Client: The target is polyamine aminopropyltransferase from Silvanigrellaceae.

Target sequence: MFVNKPKSNIWMTEYLSPSEIYRSLVSEVIYQGKSLFQNISIVKLLNDSKALYLDNQLQSTTADEFIYHETIVHIPFILNKNPESILIIGAGEGATAREALKWKTVKEITLIEIDKDVIDFCAKYLPEMSLNSYKDPRVKIEICDARVFLENTTKKFDVIICDLCDQNLDKNQIINIDFLKKCKNILNENGNICIQSGEMPFQKNISFSNYIQMLKTEFNTVKIFTAWIPSFCRNWSFVLLHNKKDKSILIEEIKNIIVEKIDKELLYINDQTILGVLNPPKYIQDFEK

Starting minibinder: SEQVIYVIDISGEDFTDPDEEKEFTVTDEDGKTWTLTMKVQFINLLQALQSLDVDAKSGDDSLTLYLTVANGRLFASTLPLTEEDIEELAAQ

Predicted complex (target, then binder):
């Protein structure tokens, strides 16, 4: 029997904190380059998954991206109940649009990405992420700064997904009070916002607490939920924002929404998973107070 | 253990074929030679990401070396490189 097992001696090393590193063996460089905004690297890992790096930070892998993208899309969509008009800020790899397009109710997706090269190179070298979502007639891509779009748009949306690269909560943030006010002004009746909010801290994190309190100044509902993303080596946080009068949703309603309104079977979210997601551990709930 | 940083001049190397393997050798203080084997695509990736690590070989022995590239030179350290280390090496 002949076994020809490729070996790799090249490590991608990511410093998760001053005391923690994570390393993955890399078998191939699929693409590397620099846009006007950032370095873009697409590599194949030893487990045959592909990984996208922007400015040396892991953004996603094909092995586990469904956990992230189903969570950021389907949770806010189910809670909206009938999402028709969608704004996606960031997510130039196209997986967020891919998940949104699974909904029969979706009539229009506006996708805002500042870096056209991310869209083009992900479409070419990571086609499994978008699955041609960019070519769907319901998807309108605008290459611009999200702040400029929010200043000038006259459209209103049922769900706004903020999937921007990681924000440093201790420094200048794109997600600030002005940004939130502009997003609030373009929400339809019963609309909501979902923001990827980085690593979920344990107890007593001043920066994260201040971030949550800022969100609460603009929205009467601020709900934290999380998903474990293996390739990030972290529990990842998402925050749902809305000002809806009626906050209730029944389990049977969730089941009906999934069956009737989602055109594809999901890998991560179902009527049972969403219950867990919406009822996080107590220490996470405490950040909401 | 003290950090040792090996320096390899790569300015004369041809990096146009991403599938070509390059072989570099460093000699430690005991006179033992360690071979770093890397495809060109990883050298190019290293320039984009500032650092990668490689398992260098000496016979059956393996040594992890922590790499950065600056000014036509490959730096290979026996301990992880900090951001400050990379900046200092690039300034040389």
């Amino acid at each position: 029997m002949f076994v020809n097992k490729p070996k790799s001696n090249i490590w991608m090393t990511e410093y998760l904190s001053p005391s923690e590193i994570y390393r993955s063996l890399v078998s191939e460089v699929i693409y590397q380059g620099k846009s006007l905004f950032q370095n873009i690297s697409i590599v194949k890992l030893l487990n045959d998954s592909k990984a996208l790096y922007l400015d040396n930070q892991l953004q996603s892998t094909t092995a586990d991206e469904f956990i992230y993208h189903e969570t950021i899309v389907h949770i806010p969509f189910i809670l909206n109940k009938n999402p028709e008009s969608i704004l996606i800020i960031g997510a130039g790899e196209g997986a967020t649009a891919r998940e949104a397009l699974k909904w029969k109710t979706v009539k229009e997706i506006t996708l805002i990405e500042i870096d056209k090269d991310v869209i083009d190179f992900c479409a070419k070298y990571l086609p499994e992420m978008s699955l041609n979502s960019y070519k769907d007639p319901r998807v309108k891509i605008e290459i611009c700064d999200a702040r400029v779009f929010l200043e000038n748009t006259t459209k209103k949306f049922d769900v706004i997904i903020c999937d921007l690269c990681d924000q440093n909560l201790d420094k200048n943030q794109i997600i600030n009070i002005d940004f939130l006010k502009k997003c609030k002004n373009i929400l339809n009746e019963n609309g909501n916002i979902c923001i990827q909010s980085g690593e979920m801290p344990f107890q007593k994190n001043i920066s994260f607490s201040n971030y949550i309190q800022m969100l609460k100044t603009e929205f009467n509902t601020v709900k934290i939920f999380t998903a474990w993303i293996p390739s990030f080596c972290r529990n990842w946080s998402f925050v749902l924002l809305h000002n809806k009068k009626d906050k209730s949703i029944l389990i049977e309603e969730i089941k009906n929404i999934i069956v009737e309104k989602i055109d594809k079977e999901l890998l991560y979210i179902n009527d049972q998973t969403i219950l867990g997601v919406l009822n996080p551990p107590k220490y996470i709930q405490d950040f909401e107070k | 253990s003290e950090q040792v940083i090996y320096v390899i001049d790569i300015s004369g190397e041809d990096f146009t074929d991403p599938d070509e393997e390059k072989e570099f050798t460093v000699t430690d203080e005991d006179g033992k030679t360690w071979t770093l084997t890397m495809k060109v695509q990883f050298i190019n990736l290293l320039q984009a990401l500032q650092s990668l690590d490689v398992d260098a070989k000496s016979g059956d022995d393996s040594l992890t070396l922590y790499l950065t590239v600056a000014n036509g030179r490959l730096f290979a350290s026996t301990l992880p490189l900090t951001e400050e280390d990379i900046e200092e090496l690039a300034a040389q």

Consultant: None of these binders has been made or tested, so all structures and outcomes are predictions.

Client: The first step puts T37Y in the binder's third strand and D55Y in its fourth. What do they do to binding?

Consultant: The start has no reliable placement on the target, so the old contacts are unknown. The pair weakens predicted binding. The variant cannot be placed reliably either, leaving no contacts to explain why. The start remains our reference, the best design so far.

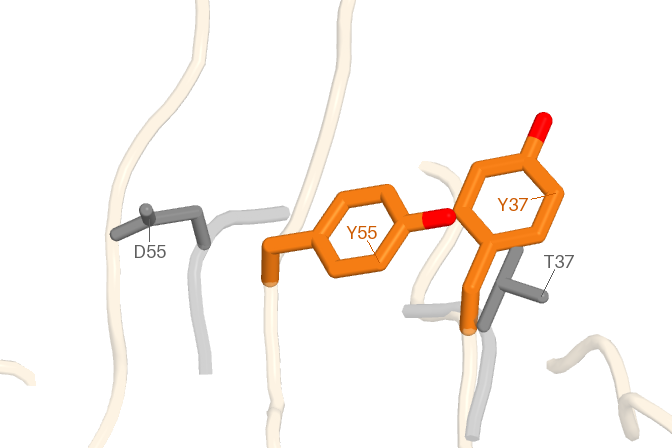
D55Y and T37Y, with the old binder laid onto the new pose, old side chains gray and new ones orange; target residues, blue in close-ups, are too distant to draw here. Each close-up shows one of several predicted models, with close polar atoms joined by dashes; the description keeps to bonds found in a majority of the models.

Client: Does D53S, in strand 4, disrupt association with the target?

Consultant: D53 likewise has no trustworthy contacts. No, predicted association is greatly promoted, and this becomes the reference. S53 pairs its backbone with target W11 and hydrogen-bonds to target T13 and R23. A small hydroxyl side chain probably lets the two strands lie together.

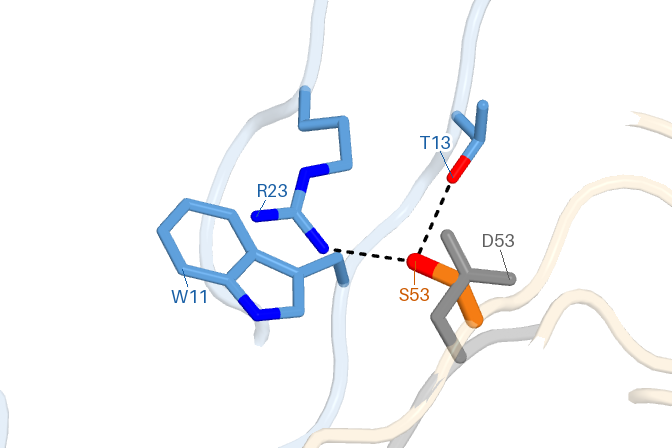
D53S with target W11, T13 and R23.

Client: Can you tell me whether Q41S with L49G improves or worsens binding?

Consultant: Q41, in helix 1, touches target V29 and hydrogen-bonds to its backbone; loop residue L49 rests against target M12, Y53 and N56. The pair improves predicted binding and joins the reference. Binder S41 still touches V29, while the backbones of G49 and A48 bond to target N56. Glycine may help the loop settle, though neither mutation is isolated.

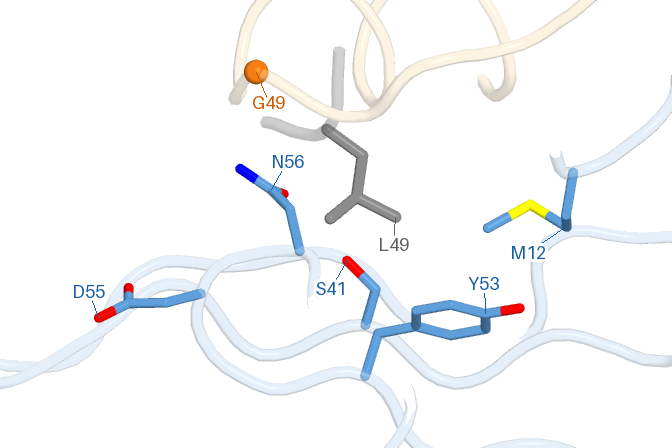
L49G with target M12, Y53 and N56.

Client: How would F42N with Y66Q change the interaction?

Consultant: F42, on the helix, meets target I10, V26 and V29; Y66, in strand 5, meets target T13 and I21. The pair is predicted to weaken it greatly. N42 keeps only I10, and Q66 merely grazes the target. Both lose a ring, which probably leaves hydrophobic surface uncovered.

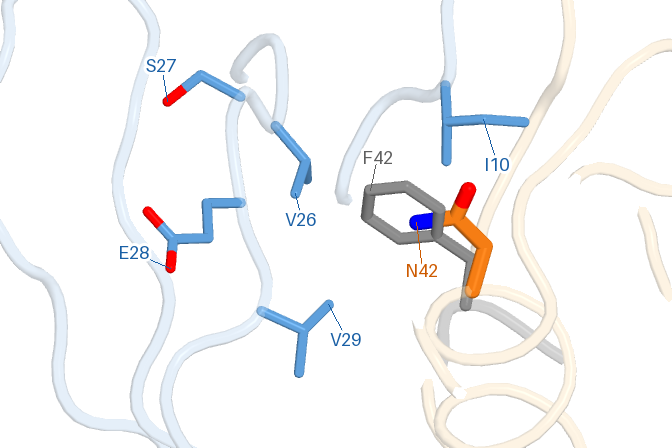
F42N with target I10, V26 and V29.

Client: What do L45F and Y66S do to binding?

Consultant: Helix residue L45 lies against target V29 and Q32, and Y66 against T13 and I21. Predicted binding falls sharply. F45 additionally reaches target M12, S41 and V43, but S66 loses the tyrosine's packing and binder A48 loses its backbone hydrogen bonds. Crowding at the helix, the missing tyrosine, or both could be responsible.

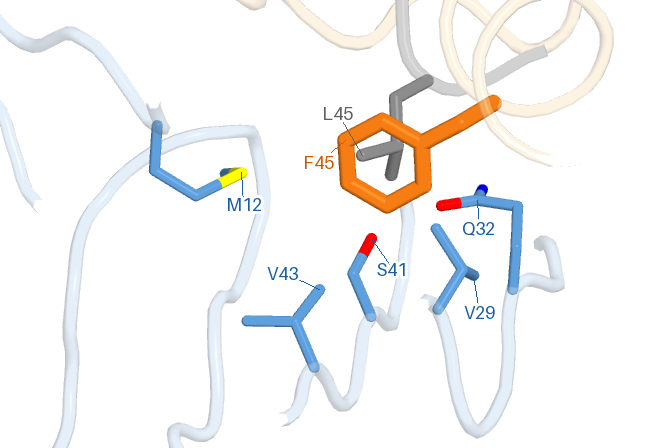
L45F with target M12, V29, Q32, S41 and V43.

Client: Does T37L with G49H disrupt association?

Consultant: The backbones of T37 and G49 bond to target N9 and N56, respectively. Yes, modelled association is severely disrupted. L37 keeps its bond, but H49 and binder A48 both lose theirs to N56. That suggests the loop accommodates histidine poorly, without ruling out a cost from leucine.

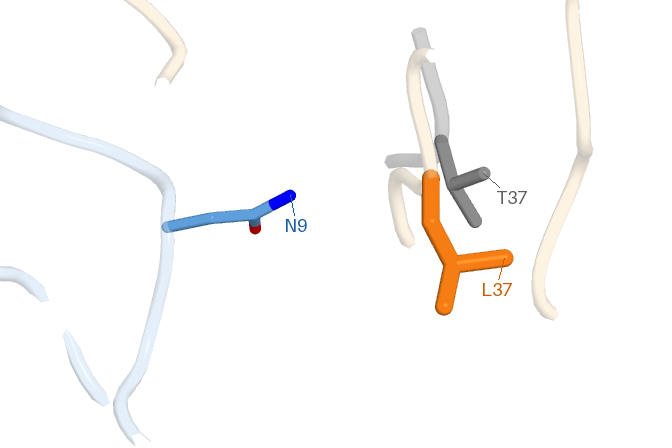
T37L with target N9.

Client: Does T37D with S51N improve or worsen binding?

Consultant: T37 has that bond to target N9; loop residue S51 pairs backbones with target T13 and touches T13 and Y15. Predicted binding improves, and both mutations enter the reference. D37 forms a salt bridge with target K5 and a backbone bond to S8, while N51 keeps the pairing and the Y15 contact. The charge pair may help, but its share is unknown.

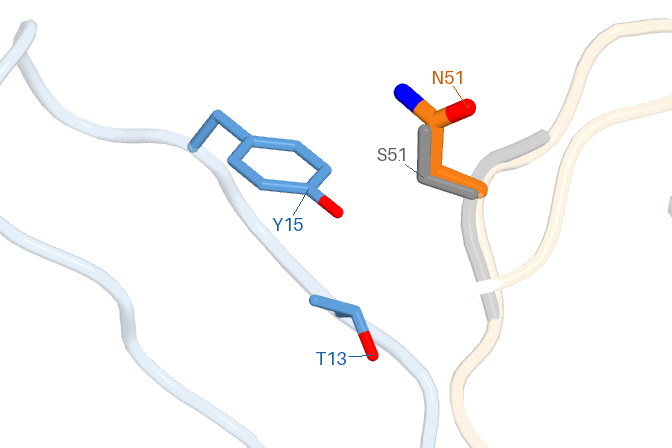
S51N with target T13 and Y15.

Client: How would L36F with L52F change the interaction?

Consultant: L36, in strand 3, only brushes target S8; L52, in strand 4, sits against target M12. They would be expected to weaken it. F36 stays marginal, and F52 adds target I10, but binder V54 loses I10 and A48 loses its bond to target N39. The larger ring may displace its neighbours.

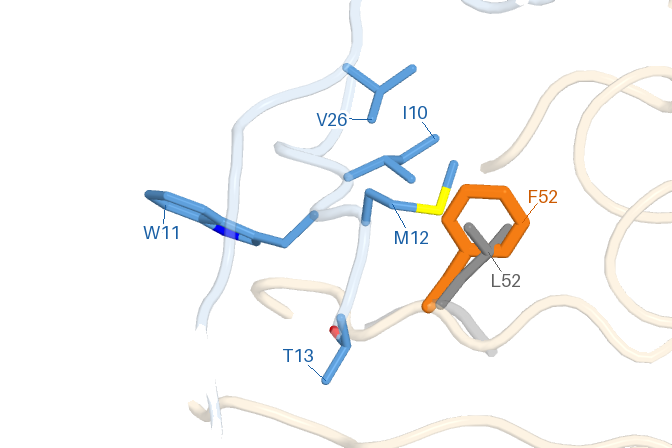
L52F with target I10, M12 and V26.

Client: What does S53H do to binding?

Consultant: S53 pairs with target W11 and bonds to T13 and R23. Histidine greatly weakens predicted binding, and the binder no longer has a dependable position. The ring probably cannot fit where serine makes its short hydrogen bonds.

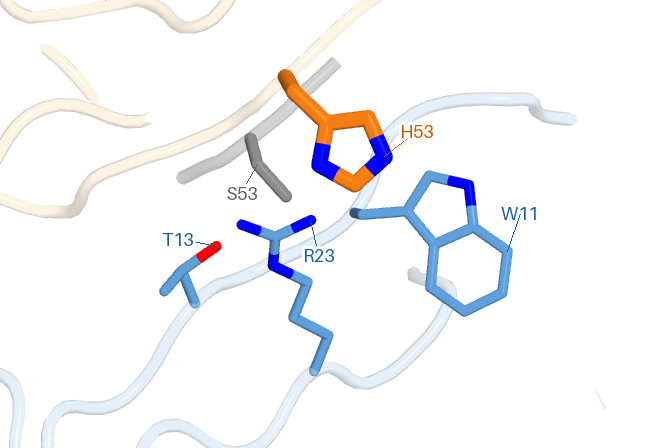
S53H with target W11, T13 and R23.

Client: Do N44Q and Q50R disrupt association?

Consultant: Helix residue N44 hardly reaches target Q32, while loop residue Q50 nestles against target M12, Y53 and N56. Yes, predicted association is badly disrupted. Q44 stays peripheral; R50 keeps the packing and adds a salt bridge to target E14 and a bond to the N56 backbone. However, binder D37 and A48 lose backbone bonds, so accommodating arginine may cost more than it gains. The contacts do not fully explain so large a drop.

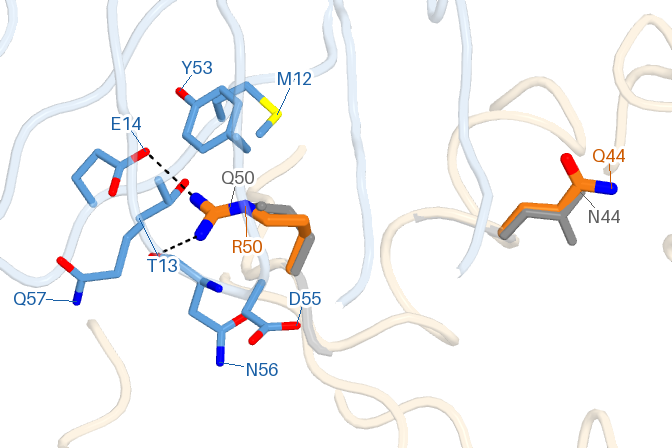
Q50R and N44Q with target M12, E14, Y53 and N56.

Client: Can you tell me whether L52V with S53D improves or worsens binding?

Consultant: L52 covers target M12, and S53 bonds to target W11, T13 and R23. Predicted binding is far worse. V52 makes only glancing contact; D53 keeps bonds to W11 and T13 but loses R23, despite their opposite charges. Reduced packing and altered hydrogen bonding could both contribute.

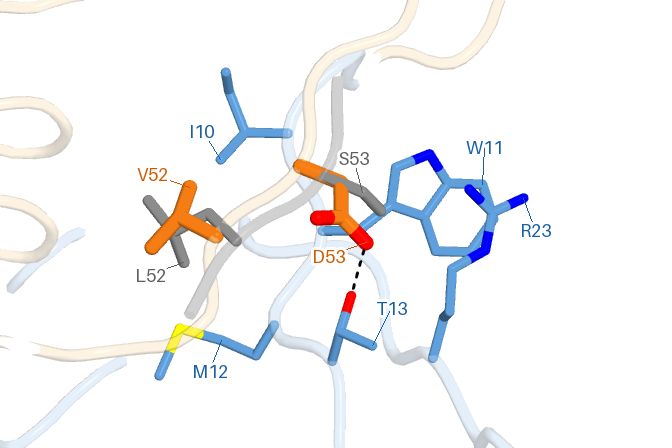
S53D and L52V with target W11, M12, T13 and R23.

Client: How would S41Y with D55Y change the interaction?

Consultant: Binder S41 touches target V29. D55 makes backbone bonds to target S8 and N9, a hydrogen bond to W11 and a salt bridge with R23. The modelled interaction would be much weaker. Y41 adds target E28, while Y55 stays against N9 and W11 but gives up the bonds to S8, W11 and R23. Aromatic packing seems a poor substitute for that polar network.

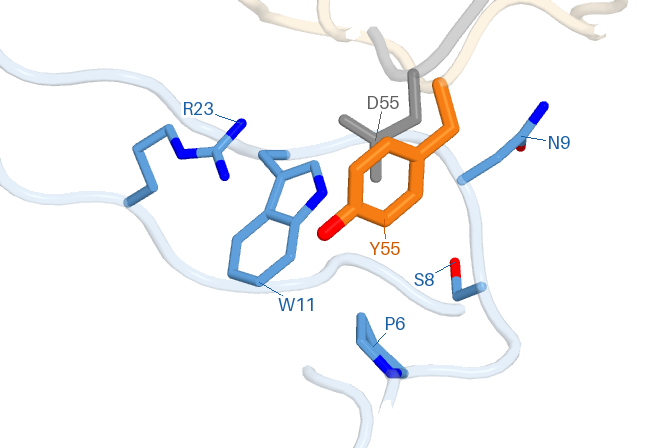
D55Y with target S8, N9, W11 and R23.

Client: What does D55K do on its own?

Consultant: D55 links target S8, N9, W11 and R23, as before. Lysine weakens predicted binding. It still pairs with N9 and touches W11, but loses the salt bridge and the bonds to S8 and W11. A positive charge probably suits this spot beside an arginine poorly.

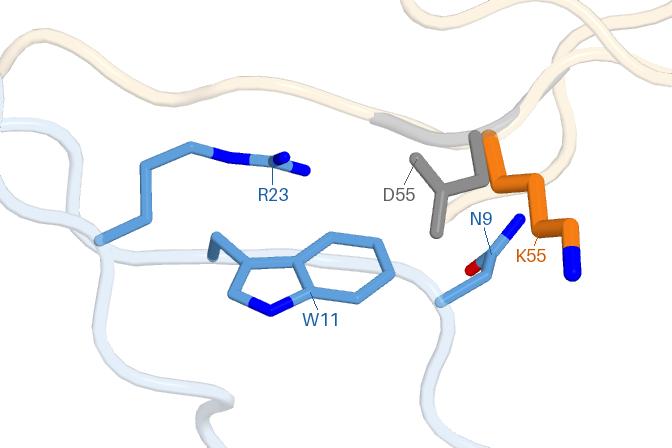
D55K with target N9, W11 and R23.

Client: Does L52A disrupt association?

Consultant: L52 rests on target M12. Yes, computed association is strongly disrupted. A52 only skims target W11 and T13, and binder Y66 loses contact with T13. Alanine appears too short to reach the methionine. Together with the valine and phenylalanine steps, this suggests leucine is a good fit in size.

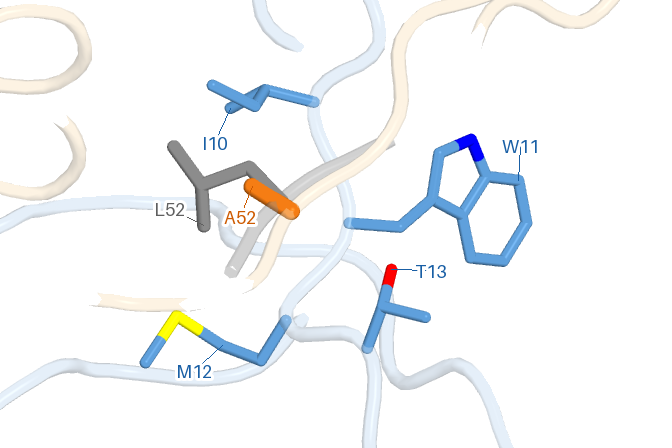
L52A with target W11, M12 and T13.

Client: Does D37T with K57E improve or worsen binding?

Consultant: D37 engages target K5 and S8; K57, in strand 4, scarcely reaches target P6 and K7. Neither: the prediction looks neutral, and the reference stays. T37 keeps the S8 backbone bond without the salt bridge, and E57 remains marginal. The K5 bridge therefore seems dispensable, unless K57E offsets its loss.

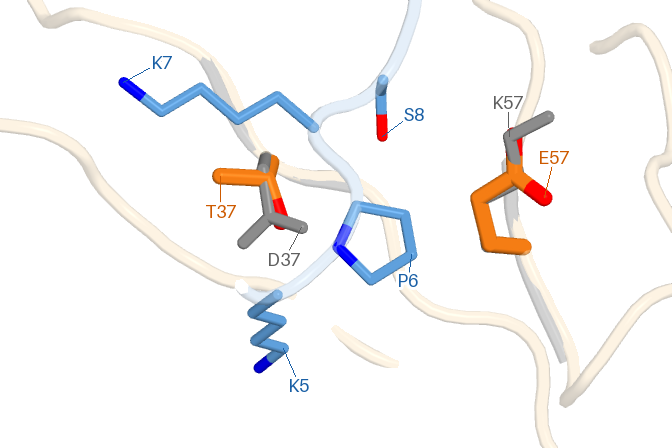
D37T and K57E with target K5, P6, K7 and S8.

Client: How would N51M with D55Y change the interaction?

Consultant: N51 pairs with target T13 and touches Y15, and D55 holds its network around target W11 and R23. They are predicted to weaken it. M51 keeps its contacts and adds packing against T13, but Y55 again lacks the salt bridge and the W11 hydrogen bond. That loss is a plausible cause, consistent with D55K.

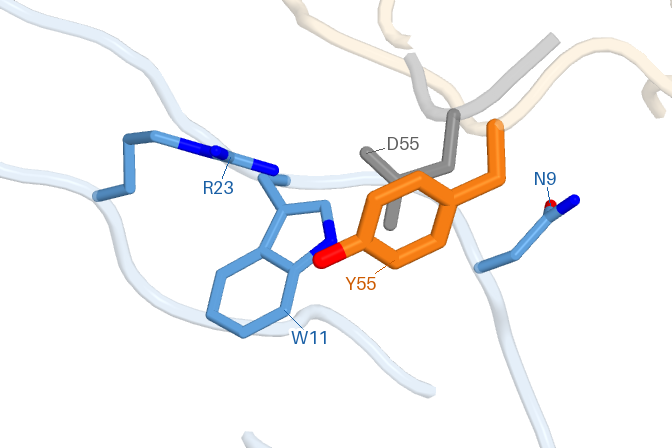
D55Y with target N9, W11 and R23.

Client: Which design ranks highest overall?

Consultant: The reference from step seven, carrying T37D, Q41S, L49G, S51N and D53S. Its predicted binding is far better than the start's, and its interface is confidently modelled.

Final sequence: SEQVIYVIDISGEDFTDPDEEKEFTVTDEDGKTWTLDMKVSFINLLQAGQNLSVDAKSGDDSLTLYLTVANGRLFASTLPLTEEDIEELAAQ

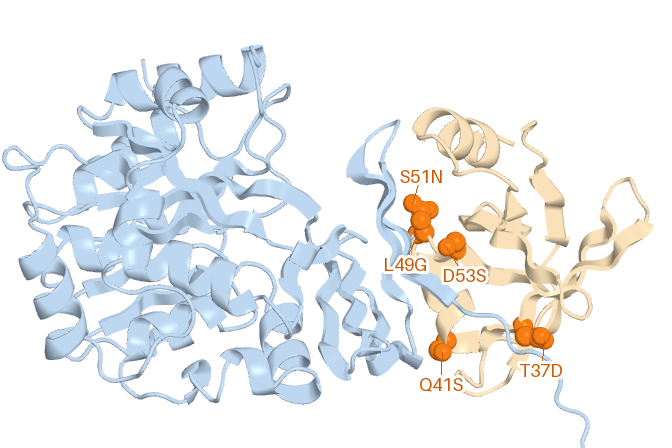
The whole final complex, target pale blue and binder pale orange, with side chains that differ from the start as orange spheres.

Client: What does this target want from a binder?

Consultant: The predictions favor backbone pairing of binder positions 51, 53 and 55 with target T13, W11 and N9. Single mutations give the clearest preferences: a small serine at 53 bonding to target T13 and R23, a hydrophobic leucine at 52 against M12, and an acidic aspartate at 55 engaging W11 and R23.

Paired mutations suggest, less firmly, keeping aromatic F42 over target I10, V26 and V29, aromatic Y66 over T13 and I21, and leucine at 45. They also favor serine at 41 and a loop with G49 and Q50 beside target N56. Position 37 appears to accept aspartate or threonine.

The predictions disfavor histidine or aspartate at 53, a shorter side chain at 52, and lysine or tyrosine at 55. Extra bulk at 45, 49, 50 or 52 also looks risky, because in each case it comes with the loss of backbone hydrogen bonds to the target.